The target is the endoribonuclease YbeY from a Eubacteriaceae bacterium.

Target sequence: MMKIQINIHNQTKLDVPKEYEKLFQQCAETVFADSEECYEIGLNIVEEEEIQRLNRDYRKVDKVTDVLSFFLNDEDMAEQDGYIYLGDVILCAKQAQRQAKDYGHSLQREMMYLFVHALLHLKGYDHMQEAEKAQMRKEEEKVMKSIGLERI

Starting minibinder sequence: MKKPFNFFELYLKLREKAEERGLDVREFMSGQRSKMREVYKRYRKLAREDPDEFYEFAAEEIIEEHLQ

Predicted complex (target, then binder):
Amino acid sequence: MMKIQINIHNQTKLDVPKEYEKLFQQCAETVFADSEECYEIGLNIVEEEEIQRLNRDYRKVDKVTDVLSFFLNDEDMAEQDGYIYLGDVILCAKQAQRQAKDYGHSLQREMMYLFVHALLHLKGYDHMQEAEKAQMRKEEEKVMKSIGLERI
Amino acid sequence: MKKPFNFFELYLKLREKAEERGLDVREFMSGQRSKMREVYKRYRKLAREDPDEFYEFAAEEIIEEHLQ
């Protein structure tokens, strides 16, 4: 039984290789390594149209975005009788592909970075002053290094 | 094997049922995040044991409460 359970739902035609699933798991285990709780996290890989609908419905921004966290701002946690359902990460595969191309990164690196970014928001890195943003970037790079995907 | 529970799947089911009922889907969906979480808390055992049955049941409950 894993400390972090990732419920992956792929709504796209993009294949998600088993290597990606392992990396998603490693990212989450690294982000929450200092927690004594067991968490469930939804990971949903979606098309542009769907993430645009979510962005519009819940953030009032009718635009495609790269990643959303569905429960980032909730104060309540699920019951603590086992796994705590922390929230969902919604990741737009096509937007990640575009960003990877534009920045000269692999798709794998871009998707893991966006996932780690969303996980840190679920963990509570939100509403940030400048010093806290710098700390979040350090945590992001630490996780990316741990999975062999740091910047060269 | 059945996929584990995921809130995004509940969202998709709820949108589908709202369309079937002729609701203004854009307006309706914008208000349902809190209710989806409440229904999960209330029926957490079903959501974990039979997610597909939970999605049908929960989406219907949310819409019926909205229409009352």

Every structure and outcome here is computed, so each verdict reflects a prediction and none comes from an experiment.

The first step is F7R. Binder Phe7, at the start of the first helix, rests against the target's Phe70 and Tyr85 and makes backbone hydrogen bonds to Tyr85 and Asp88. Computed binding drops sharply. The variant has no reliable pose to inspect, but a charged side chain is probably a poor substitute for a ring among aromatic neighbours. The starting design remains the template.

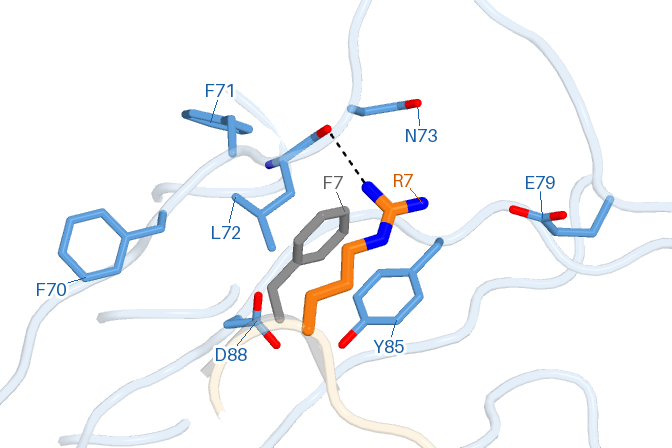
F7R near target Phe70, Tyr85 and Asp88, with the old side chain in gray, the new one in orange and target residues in blue. Each close-up shows one of several predicted models, with close polar atoms joined by dashes; only those that persist from model to model count as bonds in the text.

Next is S30A, in the second helix, where the serine lies against target Asp57. The modelled interaction is essentially unchanged. Alanine makes no consistent contact and binder Tyr40 leaves target Tyr85, so the serine seems to contribute little. The mutation is not kept.

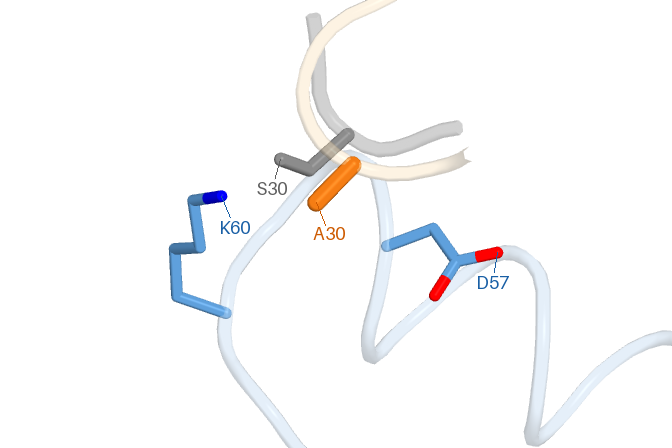
S30A beside target Asp57 and Lys60.

K41E reverses the charge of a second-helix lysine that only grazes target Met77. Computed binding holds steady. The glutamate meets Met77 and hydrogen-bonds to the backbone of target Ala78, while binder Phe8 and Ser30 each lose a contact. These changes may cancel, and the template stays.

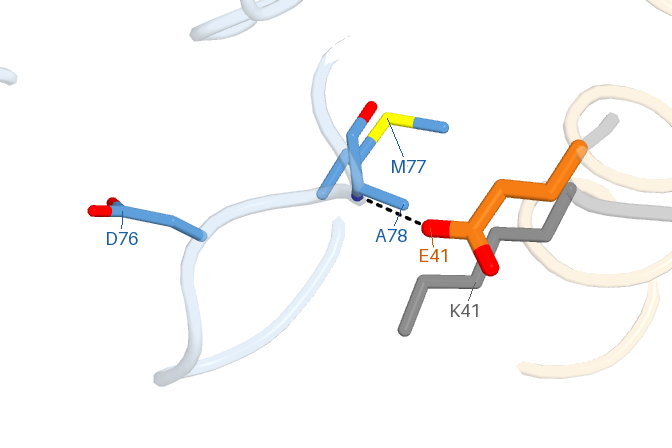
K41E with target Asp76, Met77 and Ala78.

F8N replaces a first-helix ring that sits among the target's Gln11, Asn44, Val46, Glu50, Leu54 and Ile90, with a backbone hydrogen bond to Asp88. This is predicted to destabilize the complex severely. No dependable pose emerges. A small polar amide is likely ill suited to a patch lined with valine, leucine and isoleucine.

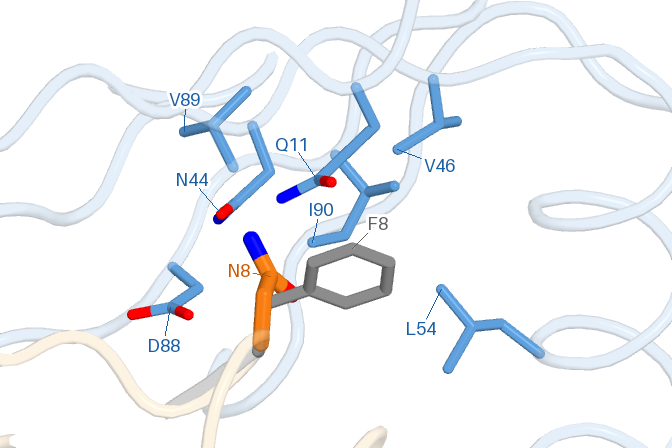
F8N laid onto the template's pose, among target Val46, Leu54, Asp88 and Ile90.

Y11K comes one turn along the helix, where the tyrosine contacts target Leu54 and Tyr58 and hydrogen-bonds to Asp57. The variant is predicted to bind more weakly, and its placement is uncertain. Lysine could in principle pair with Asp57, but it presumably cannot replace the ring's broad surface.

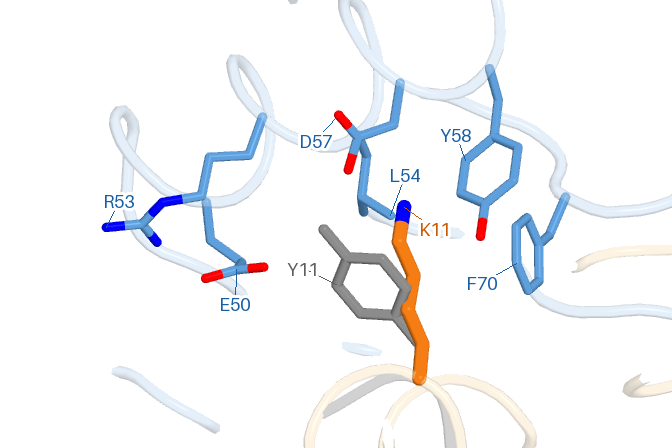
Y11K overlaid on the template's pose, near target Leu54, Asp57 and Tyr58.

R44Q changes a second-helix arginine that hydrogen-bonds to the backbone of target Tyr83. In silico, the variant ties with the template and is not kept. Glutamine settles against target Gln80, and binder Arg15 switches its salt bridge from Glu50 to Asp57. The original hydrogen bond appears dispensable.

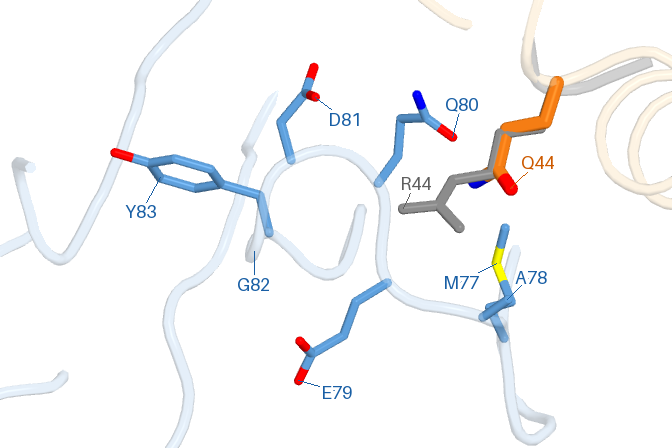
R44Q alongside target Gln80 and Tyr83.

F8P returns to the binder ring seated on target Val46, Leu54 and Ile90. Computed binding is about level, so the template stays. The pose shifts, however: proline lies against target Phe70 and Asp88, and binder Lys3 finds a salt bridge with Glu50. That rearrangement may compensate for the lost ring in a way asparagine does not, so the tie is no proof that Phe8 is idle in the original pose.

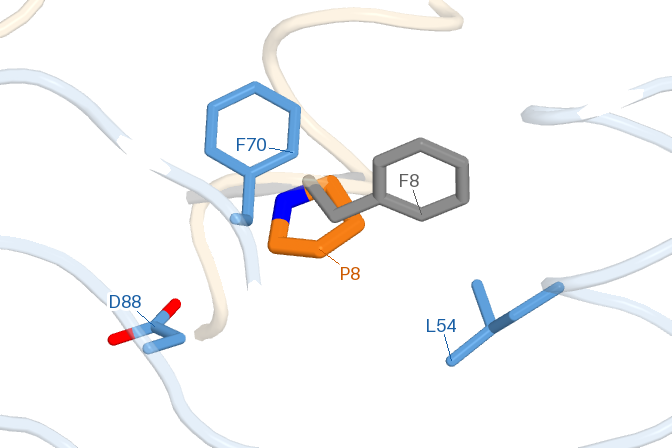
F8P with target Leu54, Phe70 and Asp88, the old binder laid onto the new pose.

N6F falls in the loop before the first helix. The asparagine touches target His9 and hydrogen-bonds to Asn44 and the backbone of Asn7. The modelled interaction gets much stronger. Phenylalanine spreads over the target's Asn7, Ile8, His9, Gly42 and Asn44, and binder Tyr40 and Arg44 pick up Glu79. Glycine has no side chain, so Gly42 probably leaves room on these strands for a flat ring to cover. This variant becomes the template.

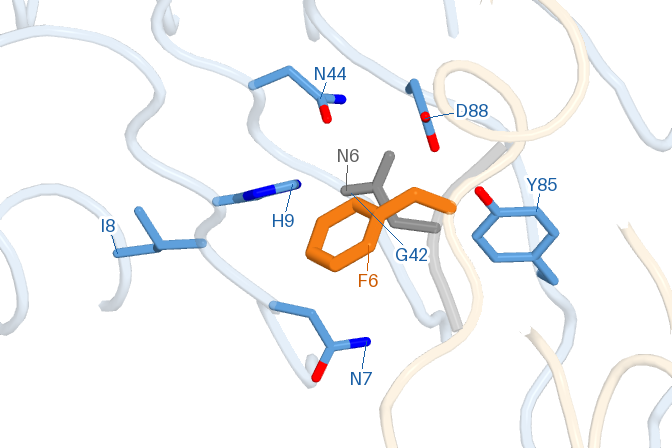
N6F over target Asn7, Ile8, His9, Gly42 and Asn44.

F6A then trims that ring, which spans the same strand residues, to a methyl group. Computed binding falls steeply. Alanine reaches only target His9, and although binder residues 3 to 5 make contacts with the strand again, they do not make up the difference. This supports the idea that the ring's coverage is what counts.

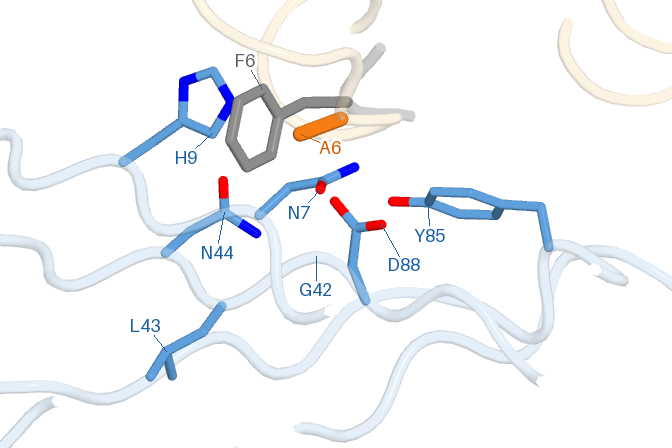
F6A near target Asn7, His9 and Gly42.

With Phe6 retained, the next step is M29V, at a second-helix methionine resting on target Asp57. The variant underperforms in silico. Valine gives up that contact and shows a backbone hydrogen bond to target Tyr58 instead. Its shorter reach and the poorer fit of beta-branched residues in helices could both contribute.

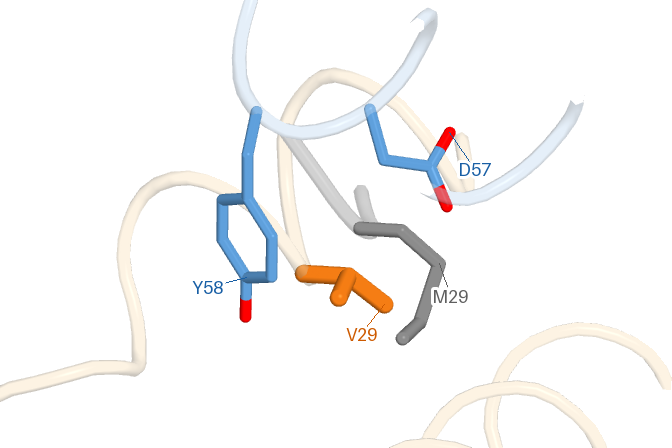
M29V next to target Asp57 and Tyr58.

E9T alters a first-helix glutamate that leans on target His9 and hydrogen-bonds to it and to Gln11. The mutation is predicted to stabilize the complex. Threonine itself hardly reaches His9, but binder Phe8 now meets target Phe70, and Tyr40 moves from Glu79 to Asp74, while Lys41 and Arg44 lose salt bridges. The local contacts do not explain the gain, though shedding a negative charge near an acidic surface may help. E9T joins N6F in the template.

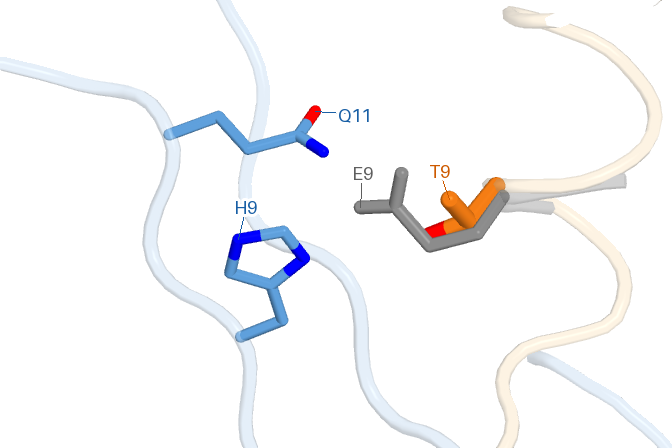
E9T facing target His9 and Gln11.

In R15Y, the outgoing first-helix arginine forms a salt bridge with target Glu50 while lying against the like-charged Arg53. Computed binding goes down. Tyrosine still contacts Arg53 and adds a hydrogen bond to Arg56, but the salt bridge is gone, as are the contacts of binder Leu12 with Glu50 and Phe8 with Phe70. Those losses apparently outweigh any relief from repulsion.

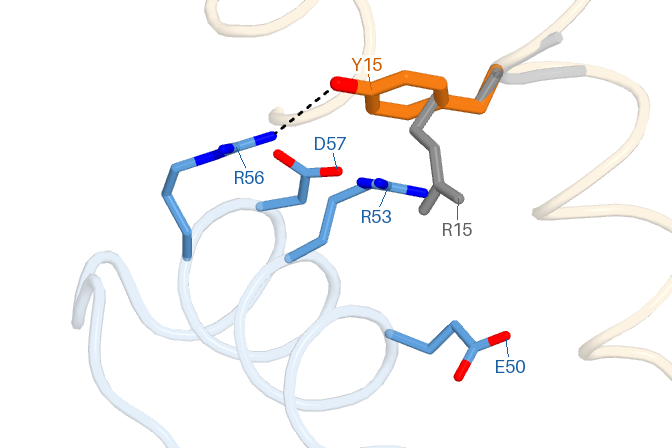
R15Y among target Glu50, Arg53, Arg56 and Asp57.

R33E flips the charge of a second-helix arginine lying on target Tyr58 and Phe70. The modelled interaction is neither stronger nor weaker, and the template is unchanged. Glutamate keeps both contacts and adds a salt bridge to target Arg59. The sign of the charge seems to matter little here, perhaps because either side chain can lay its nonpolar stem against the rings.

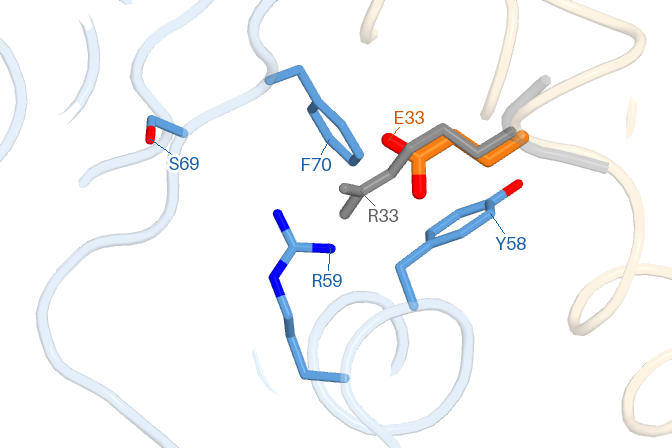
R33E with target Tyr58, Arg59 and Phe70.

F5R swaps out the binder's loop phenylalanine that rests on target Tyr85. The variant is predicted to bind far more weakly. Yet arginine keeps the Tyr85 contact, adds a backbone hydrogen bond to it and forms salt bridges with Glu40 and Glu79. Elsewhere, binder Phe8, Leu12 and Tyr40 lose contacts. Exposed salt bridges are often worth little, and they probably cannot pay for disturbing the fit of phenylalanine.

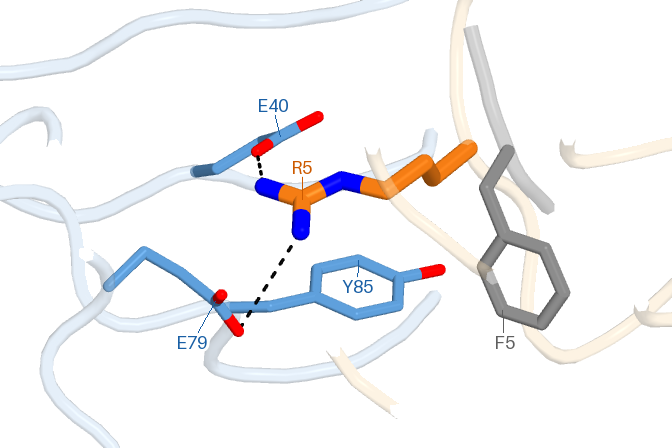
F5R near target Glu40, Glu79 and Tyr85.

F6Y adds a hydroxyl to the ring covering target Asn7, Ile8, His9 and Gly42. The modelled interaction gets weaker. Tyrosine keeps that footprint and even hydrogen-bonds to the backbone of Ile8, but binder Phe8 leaves Phe70 and Tyr40 moves back to Glu79. Accommodating the hydroxyl may cost more than its bond returns.

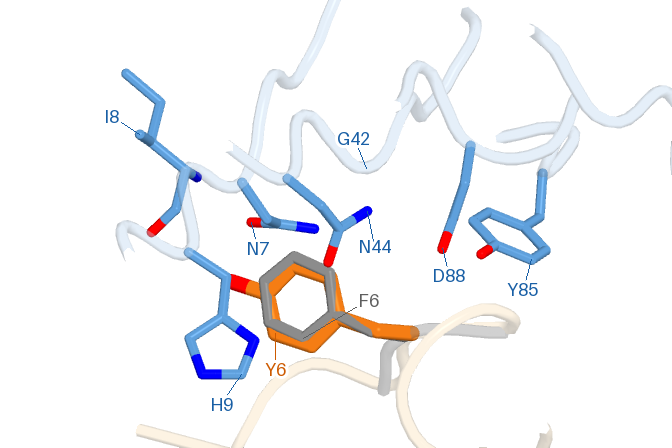
F6Y against target Asn7, Ile8, His9 and Gly42.

M36S shortens a second-helix methionine that only brushes target Tyr58. It is predicted to destabilize the complex. Serine is just as distant from the target, so direct contacts offer no explanation. Binder Tyr40 and Arg44 both lose target Asp74, hinting that the methionine helps hold the helix in position.

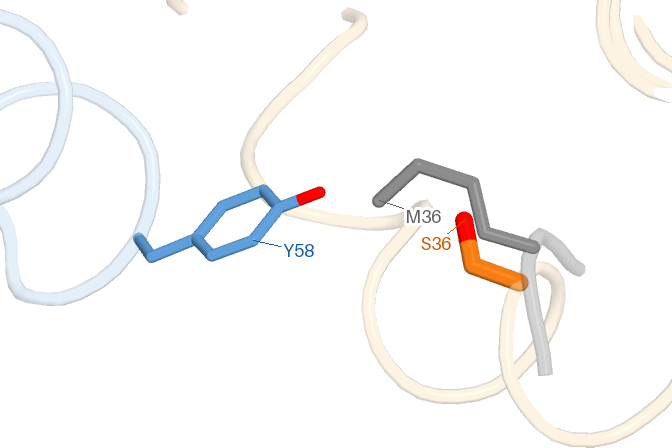
M36S near target Tyr58.

R33F revisits the arginine on target Tyr58 and Phe70. Computed binding goes up. Phenylalanine keeps both partners and extends to Leu54 and Asp57. Binder Arg37 also gains hydrogen bonds to Tyr58 and the Phe71 backbone, and Lys41 to the Leu72 backbone. A ring likely fills this largely hydrophobic site better than either charged residue. The template now carries N6F, E9T and R33F.

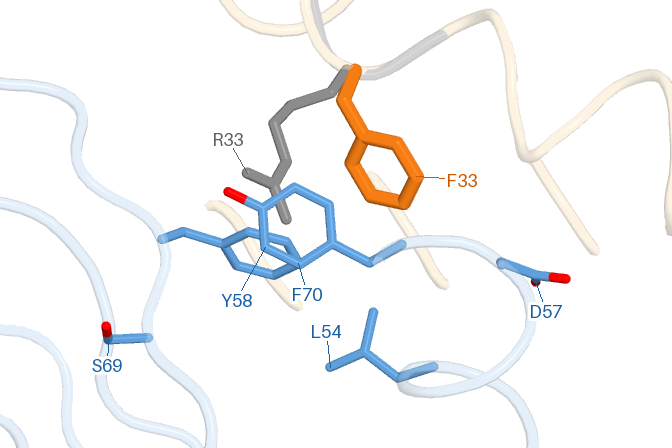
R33F among target Leu54, Asp57, Tyr58 and Phe70.

F5W enlarges the loop ring that sits on target Tyr85. This variant underperforms the template in silico. Tryptophan reaches target Leu72 as well, but binder Phe8 loses Phe70, Arg15 loses its packing against Arg53, and Lys41 loses its hydrogen bond. Like arginine, it extends further than phenylalanine and may nudge the rest of the binder out of place.

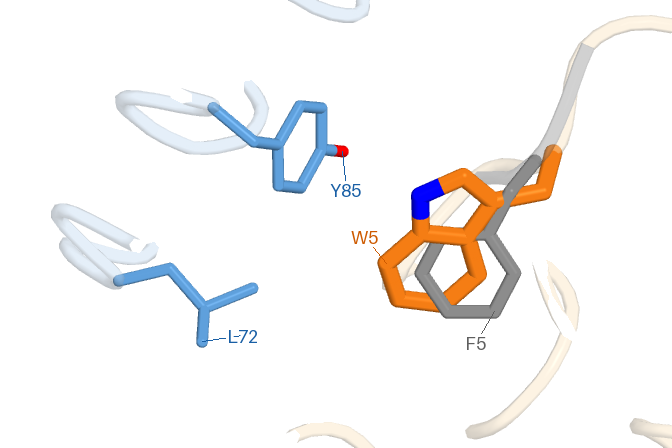
F5W beside target Leu72 and Tyr85.

R37M replaces a second-helix arginine that touches target Leu72 and hydrogen-bonds to Tyr58 and the Phe71 backbone. Computed binding barely moves. Methionine retains only the Leu72 contact, and the hydrogen bond from binder Lys41 disappears too, suggesting that these polar links add little. The template keeps its arginine.

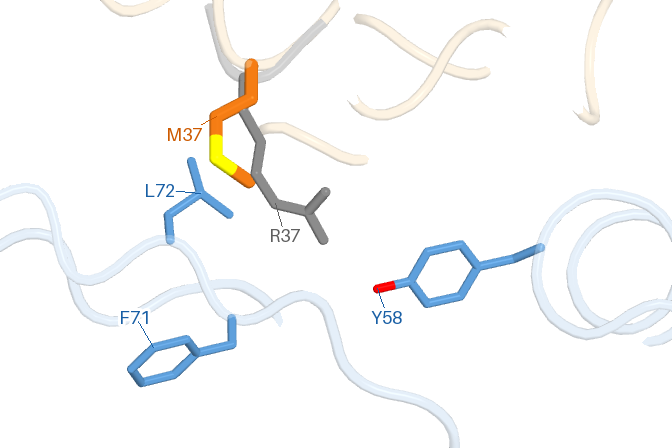
R37M with target Tyr58, Phe71 and Leu72.

The best design overall combines N6F, E9T and R33F. It has a confidently modelled interface and is predicted to bind much more tightly than the starting design.

Final sequence: MKKPFFFFTLYLKLREKAEERGLDVREFMSGQFSKMREVYKRYRKLAREDPDEFYEFAAEEIIEEHLQ

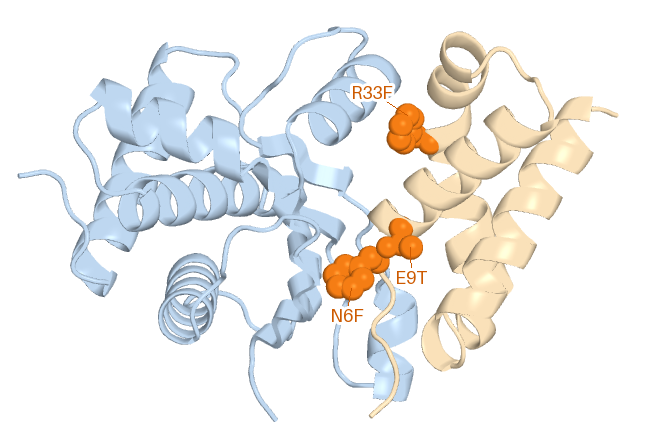
The final complex, with the target in pale blue, the binder in pale orange and the side chains that differ from the start as orange spheres.

For this target, the predictions favor a cluster of well-fitted aromatic rings. Phenylalanine does best among the residues tried at binder position 5 against target Tyr85, at 6 over the strands around His9 and Gly42, at 7 against Phe70 and Leu72, and at 33 beside Leu54, Tyr58 and Phe70. In this pose, binder Phe8 covers Val46, Leu54 and Ile90, and Tyr11 combines packing on Leu54 with a hydrogen bond to Asp57. Around that core, the models prefer threonine to glutamate at 9, an arginine at 15 that can pair with target Glu50, and methionines at 29 and 36. Positions 30, 37, 41 and 44 each tolerate the one replacement tried.

The predictions argue against arginine or lysine in place of the rings at 5, 7 and 11, asparagine at 8, a small side chain at 6, and enlarging the phenylalanines at 5 and 6. An extra hydrogen bond or salt bridge does not reliably raise computed binding here, so the fit of the rings should take priority.